Nanobody design against a Lentilactobacillus DUF956 family protein

The target was a DUF956 family protein from Lentilactobacillus, possibly a single domain of it. The site comprised its N-terminal helix, an exposed β-strand, and neighbouring strands and loops.

Target sequence: MNKLLKFQTHNPLNQFVEKQVNANLFVNQLTAMAGSLTLGNTGVEFERQFKNGFIQIPYSEIKSVEVQIIFKKFYRGIFIETNEGQRFNFVTSKTKDLVHVFNRKLPSGKVKRYVHKKKARQ

Starting nanobody (VHH) sequence: QVQLVESGGGLVQAGGSLRLSCVVSGSLSGVVAMGWYRQAPGKQRELVAAITIDGTTEYVDSVKGRFTISKDNAKKTVYLQMNSLKPEDTADYFCNLRFGSRVIFLVWGQGTQVTVSS

Computed backbone of the complex, before any changes:
């Protein structure tokens, strides 16, 4: 079987959508890529605005989801860390809705609060 | 952020050659494969050639023996040498990076047009 044929195109990860939101993927603190973030029956999909990038993360490949809460009450976004070592920061006004889906889809303990440590306290 | 810029496309007579280049800006950390895809008008984007980070190459049958994919890690550049070009090779050619294997993260370039006249 040709190992690279599965990289030619991507098949949809999800058959059913549970939540779809506009989100920004942050590649550093100053640079974001806008797109559509979908949580469905099998995992997380992100498609960049203008179709020039794509991410698929099966729930089974999620190591953790860390929820960003700022000023003790604003849900800013999430960090998804994968078993393969990738880390994705998705920012959206709908973060709370995403957390509800993740709590249903992921084993206990994988959804947790992001703790931002100050440089001097490390 | 990772950006891909293709170059080297153009108009060429059948039987001729072109060399496409794809320059990557940003980190290659986590890249498992690089590739060239093409899209003719009204058709889906299809794989042309791929190279894994460890150097294994694969080609669609229609280009085997005519096209060669290579990379230069120091220059963060992926090449497609296209020889013995045919009119059916006419398409937009896109460079692609793949990060991860079980998690799919794909990045595309903007494309470069190749037109092969008969």
């Amino acid at each position: 079987m040709n190992k690279l044929l599965k990289f030619q195109t991507h098949n949809p990860l999800n058959q059913f959508v549970e939540k779809q939101v506009n989100a920004n993927l942050f590649v550093n603190q100053l640079t974001a890529m806008a797109g559509s973030l979908t949580l469905g029956n099998t995992g997380v999909e992100f498609e960049r605005q203008f179709k020039n990038g794509f991410i698929q993360i099966p729930y089974s490949e999620i190591k953790s989801v860390e929820v960003q809460i700022i000023f003790k009450k604003f849900y800013r976004g999430i960090f998804i860390e994968t078993n393969e070592g990738q880390r994705f920061n998705f920012v959206t006004s709908k973060t709370k809705d995403l957390v509800h889906v993740f709590n249903r889809k992921l084993p206990s303990g994988k959804v947790k609060r992001y703790v931002h440590k100050k440089k001097a306290r490390q | 952020q990772v950006q891909l810029v293709e170059s080297g496309g153009g108009l060429v007579q059948a039987g001729g050659s072109l060399r496409l280049s794809c320059v990557v800006s940003g980190s290659l950390s986590g890249v498992v494969a690089m590739g060239w895809y093409r899209q003719a008008p009204g058709k889906q984007r299809e794989l042309v050639a791929a190279i894994t980070i460890d150097g294994t190459t694969e080609y669609v049958d229609s280009v085997k023996g005519r096209f060669t994919i290579s990379k230069d890690n120091a220059k963060k550049t992926v090449y497609l040498q296209m020889n013995s070009l045919k009119p059916e090779d006419t398409a937009d050619y896109f460079c692609n990076l793949r990060f991860g294997s079980r998690v799919i993260f794909l990045v595309w370039g903007q494309g470069t047009q190749v037109t092969v006249s008969s």

All structures were computed, and every outcome came from a predicted interface score rather than a measurement. Residues are numbered sequentially along each chain, without an antibody numbering scheme.

In the starting model, the binder's CDR3 paired with the target strand through backbone hydrogen bonds to Phe54 and Gln56, while CDR1, CDR2 and part of the framework faced the helix. Each trial was made from, and compared with, the best design up to that point, called the parent sequence.

Trial 1 made R102Y/L106Q in CDR3. Arg102 had formed a salt bridge with target Glu61 and contacted Glu84, and Leu106 had paired its backbone with target Phe54. The variant ranked far lower and could not be docked reliably. Losing the charge pair may have contributed, but the two replacements were not separated.

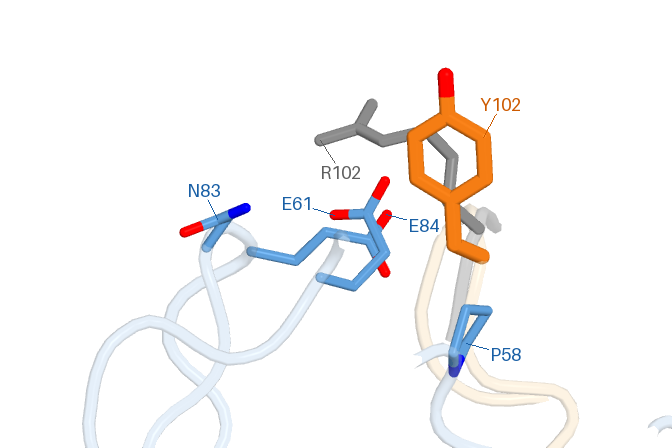
R102Y laid onto the parent pose near target Glu61 and Glu84, with the old side chain gray, the new one orange and target residues blue. These views use one predicted model apiece and draw its polar contacts as dashes; the text goes by what most predictions agree on, which may be fewer bonds.

Trial 2 combined G100P/F105W/L106I. Gly100 had only grazed target Glu84 and Gln86, Phe105 had rested on target Ile55 and Phe88, and Leu106 had belonged to the paired strand. The set was predicted to diminish binding greatly, and no dependable complex emerged. Proline may have restricted the loop, or tryptophan may have been too bulky.

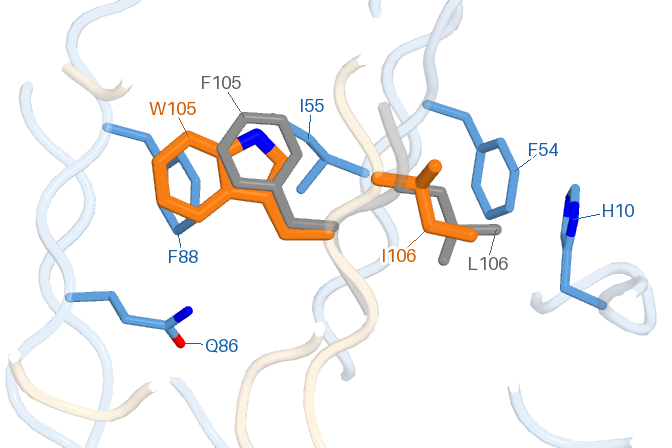
F105W and L106I beside target Phe54, Ile55 and Phe88.

In trial 3, G100E/V103L changed the lightly engaged glycine and a valine nestled among target Ile57, Glu61, Thr82, Gln86 and Phe88. The result was far inferior by the score, with an uncertain binding mode. Glutamate could have been repelled by target Glu84, and leucine could have crowded the valine's niche.

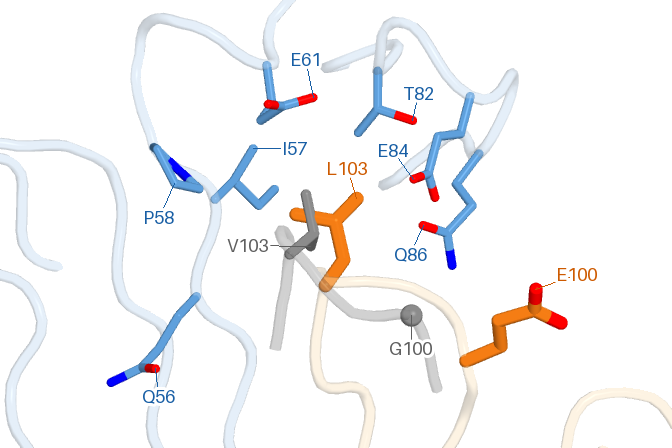
V103L and G100E with target Ile57, Thr82, Glu84 and Gln86.

Trial 4, V103M/I104Q, replaced the same valine along with Ile104, which had lain against target Gln56 and bonded to its backbone. This design was expected to be a much weaker binder. It had no reliable placement, possibly because two β-branched residues, which favor an extended strand, gave way to longer, flexible ones.

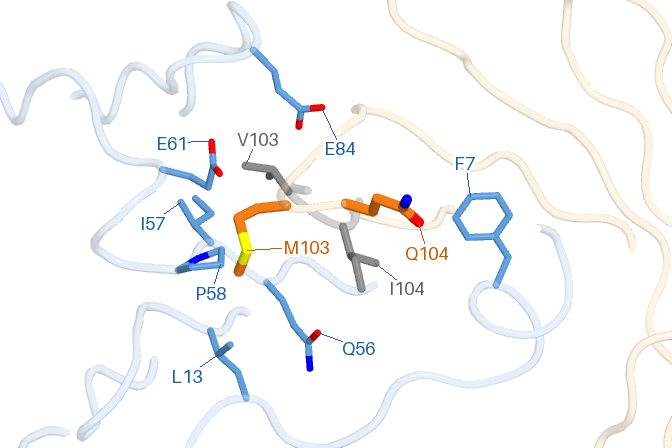
V103M and I104Q laid onto the parent pose near target Gln56, Ile57 and Glu61.

Trial 5 introduced E58V/S101E. In CDR2, Glu58 had hydrogen-bonded to target Asn2 and touched Leu4; in CDR3, Ser101 had hydrogen-bonded to target Glu84. The pair was predicted to boost binding greatly, and both replacements entered the parent sequence. Val58 lay against target Lys3, Leu4 and Phe7, while Glu101 formed a salt bridge with target Lys6 and kept the backbone bond to Glu84. A nonpolar side chain probably suited the helix's hydrophobic face, and an acid its lysine, although their separate contributions were unknown.

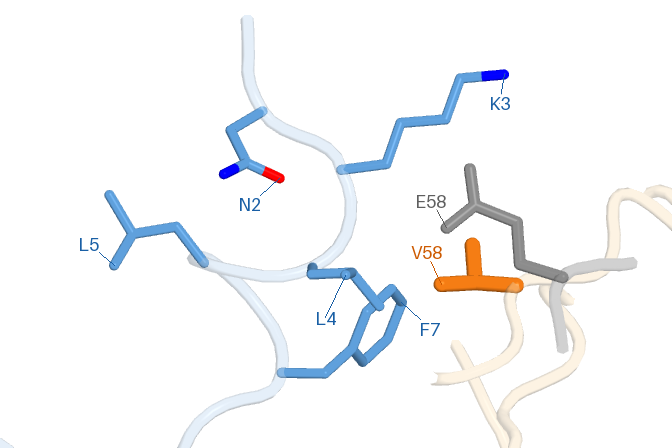
E58V beside target Asn2, Lys3, Leu4 and Phe7.

Trial 6 tested R102I alone, at an arginine that now had salt bridges to both target Glu61 and Glu84. It ranked lower. Isoleucine still touched Glu61 and retained the backbone bond to Glu84, so the missing positive charge beside these acids was the likely cost.

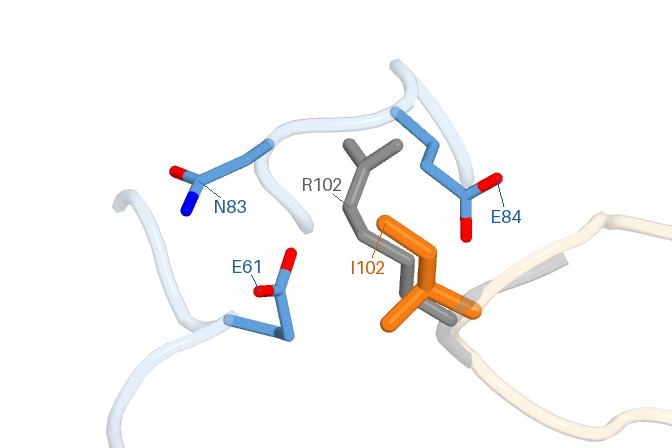
R102I next to target Glu61, Asn83 and Glu84.

Trial 7 made F99S/R102I/I104T. Besides the arginine's salt bridges, the old contacts included a backbone hydrogen bond from Phe99 to target Gln86 and the pairing of Ile104 with target Gln56. The combination was predicted to be strongly deleterious, and its position on the target was unresolved. Since R102I alone had kept a defined complex, one or both of the small polar residues probably added to the damage.

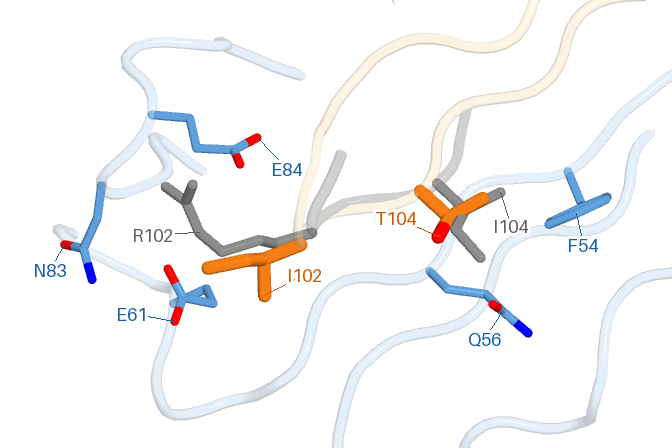
R102I and I104T with target Phe54, Gln56, Glu61 and Glu84.

Trial 8 was F105D, at the ring that had contacted target Ile55 and Phe88. It scored as far inferior and gave no trustworthy pose. Aspartate presumably gave up the nonpolar packing while bringing a charge to a surface that could not compensate for its loss of water.

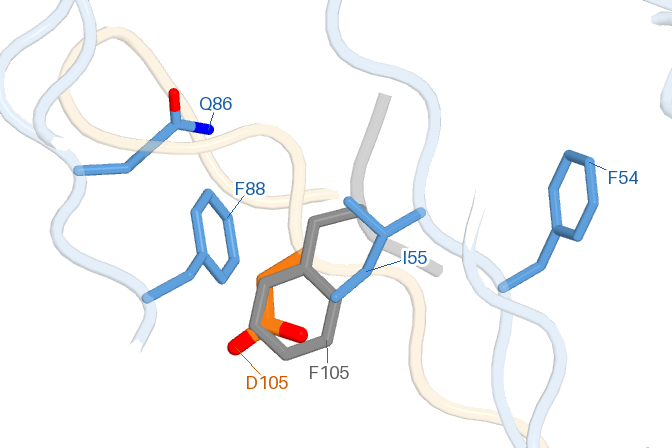
F105D laid onto the parent pose near target Ile55 and Phe88.

Trial 9 introduced L106W/V107I. Leu106 had touched target Thr9 and Phe54, whereas Val107 had scarcely reached target Asn52. The variant was expected to be a weaker binder. Trp106 kept the leucine's contacts and added target Phe7, but Ile107 made no consistent contact, and binder Phe99 lost its bond to target Gln86. The larger side chains may have nudged the loop out of position.

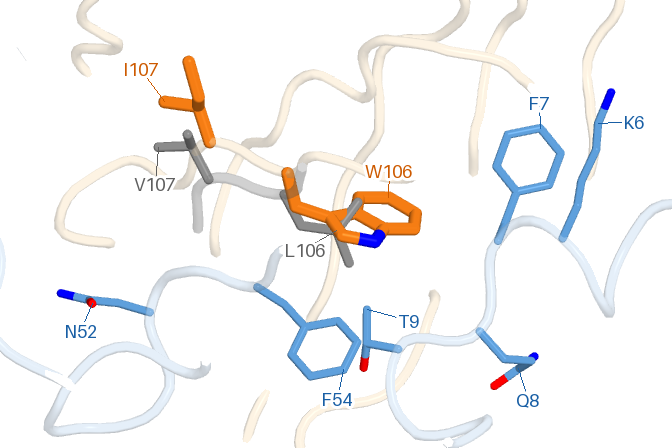
L106W and V107I among target Phe7, Thr9, Asn52 and Phe54.

Trial 10 made G100S, at the glycine on the fringe of target Glu84 and Gln86. It was predicted to be beneficial and was carried forward. Ser100 hydrogen-bonded to Glu84, binder Phe99 met target Gln29, and binder Phe105 reached target Val27 and Leu30. Meanwhile, Phe99 lost its bond to Gln86, and binder Arg102 lost its salt bridge and backbone bond to Glu84. The gain could have come from the new hydrogen bond or from this wider resettling of CDR3.

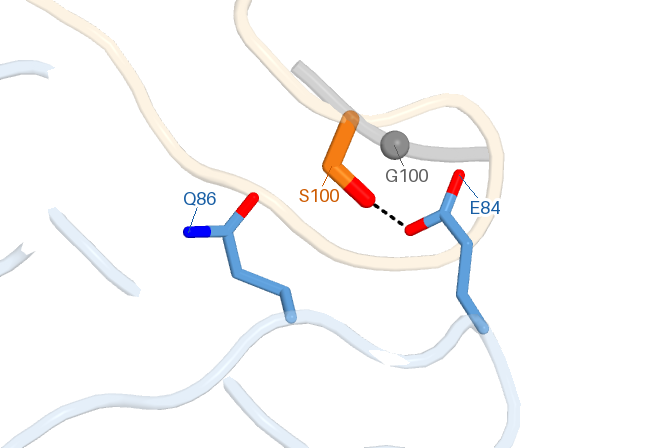
G100S beside target Glu84 and Gln86.

Trial 11 combined S29F/S100G/I104M. Ser29 in CDR1 had brushed target Gln29, Ser100 had bonded to target Glu84, and Ile104 had lain on target Phe54 and Gln56. The design was superior by the score and became the parent sequence, with glycine back at position 100. Met104 preserved the strand pairing and extended to target Thr9, while Phe29 and Gly100 made only marginal contact. Binder Val2 gained a backbone bond with target Gln29 and binder Arg102 recovered its backbone bond to Glu84, though binder Trp108 lost one with target Asn52. Methionine's reach was a plausible reason, but no variant isolated it.

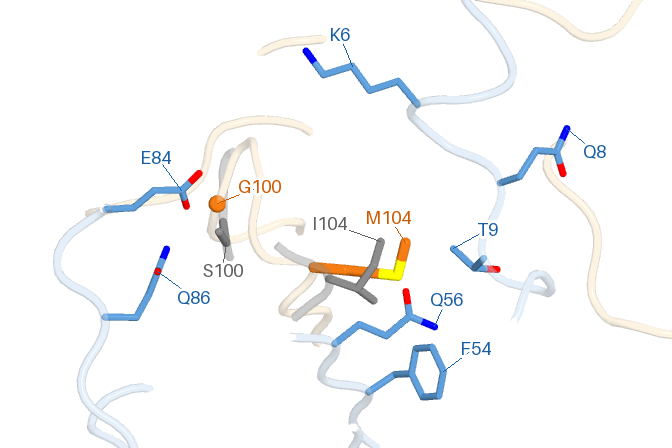
I104M and S100G with target Thr9, Phe54, Gln56 and Glu84.

Trial 12, M104I/F105E, replaced that methionine and the phenylalanine, by then surrounded by target Val27, Gln29, Leu30, Ile55 and Phe88. It ranked far lower, without a credible docked structure. Isoleucine had been tolerated at position 104 earlier, so suspicion fell mainly on an acid entering a largely hydrophobic patch.

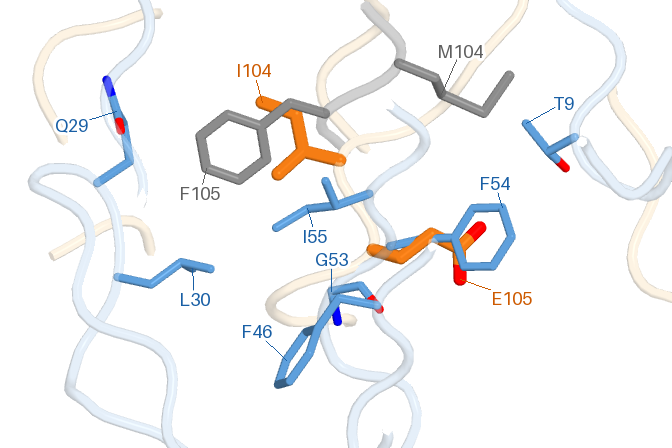
F105E and M104I laid onto the parent pose near target Thr9, Leu30, Phe54 and Ile55.

Trial 13 made F105Y, adding a hydroxyl to the ring in that same patch. The replacement was predicted to diminish binding. Tyr105 retained target Ile55 and Phe88 but lost Val27, Gln29 and Leu30, and the binder's N-terminus also lost contacts with that target loop. The snug, nonpolar space apparently accommodated even a hydroxyl poorly.

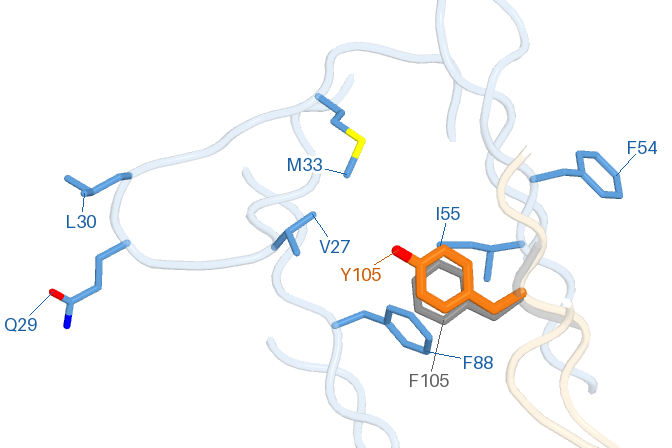
F105Y among target Val27, Gln29, Leu30, Ile55 and Phe88.

Trial 14 introduced V58E/M104I/F105K. Val58 had sat on the target helix, Met104 on target Thr9, Phe54 and Gln56, and Phe105 in its hydrophobic patch. A much weaker binder was expected, and the complex could not be modelled with confidence. The first two replacements restored starting residues that had allowed docking, which made the charged lysine the likeliest main cause.

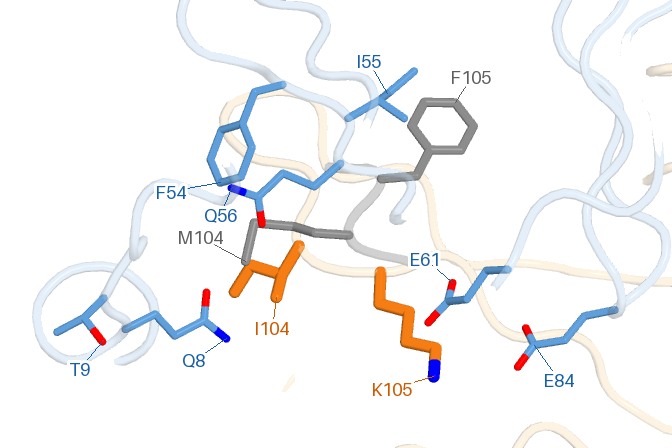
M104I and F105K near target Thr9, Phe54, Ile55 and Gln56.

Trial 15 tested Y59E in CDR2, where the tyrosine had made only glancing contact with target Leu4. It was predicted to be strongly deleterious. Glu59 had no persistent partner, and contacts around the helix were reshuffled: binder Val58 left target Lys3, and binder Arg98 traded a hydrogen bond to the target Lys6 backbone for contact with Phe7. These changes did not explain so large a drop; the tyrosine may have supported the nanobody's own structure.

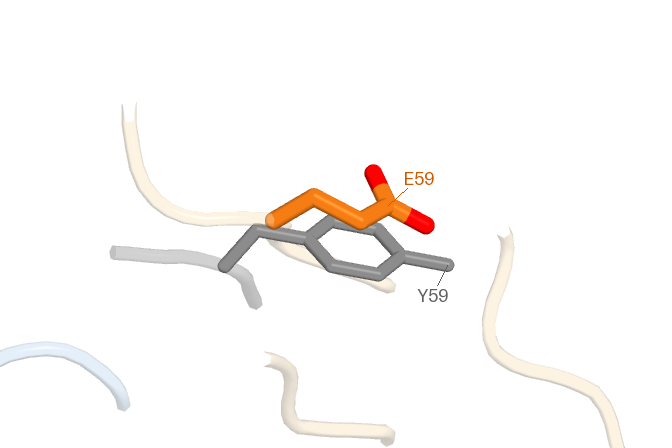
Y59E, with no target residue close enough to be drawn.

Trial 16 made V103R, at the valine enclosed by target Ile57, Thr82, Glu84 and Gln86. The variant was far inferior by the score. Arg103 only skimmed target Ser60 and Glu61, and the binder shifted, its N-terminus losing contacts with target Gln29, Leu30 and Thr31. Arginine was probably too long and polar for the niche, despite the acids nearby.

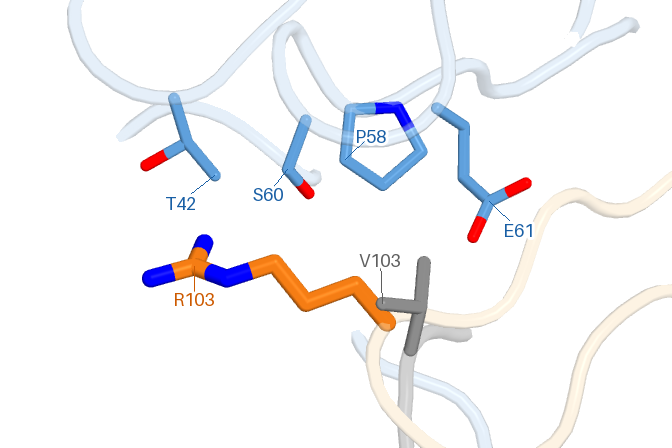
V103R near target Pro58, Ser60 and Glu61, with the parent binder laid onto the new pose.

The best design overall came from trial 11 and carried S29F/E58V/S101E/I104M relative to the start. It ranked far higher than the starting nanobody, and its interface was predicted with confidence.

Final sequence: QVQLVESGGGLVQAGGSLRLSCVVSGSLFGVVAMGWYRQAPGKQRELVAAITIDGTTVYVDSVKGRFTISKDNAKKTVYLQMNSLKPEDTADYFCNLRFGERVMFLVWGQGTQVTVSS

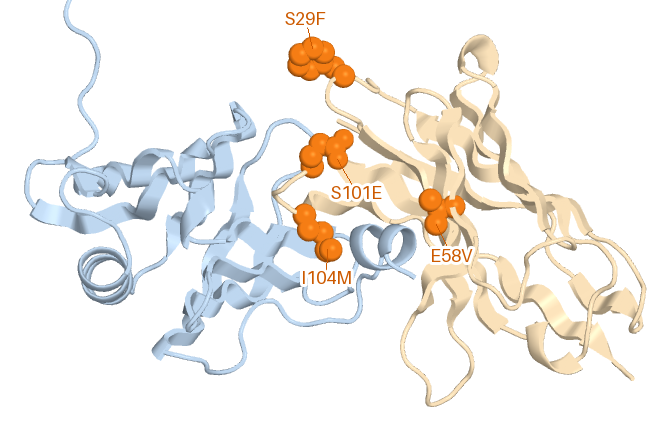
The final complex, with the target pale blue, the binder pale orange and the side chains that differ from the start as orange spheres.

The predictions favored a CDR3 that paired its backbone with target Phe54 and Gln56 and carried closely fitting nonpolar side chains. These were a compact valine at binder position 103, phenylalanine at 105 between the target's Ile55, Phe88 and Val27–Leu30 loop, and methionine at 104 and leucine at 106 over target Thr9 and Phe54. Around this core they favored arginine at 102 beside target Glu61 and Glu84 and, tested only together, valine at 58 on the target helix and glutamate at 101 opposite target Lys6. Binder position 100 accepted glycine or serine. The predictions argued against a charge or hydroxyl at 105, longer side chains at 103, removal of the positive charge at 102, and an acid in place of binder Tyr59, even though that residue hardly met the target.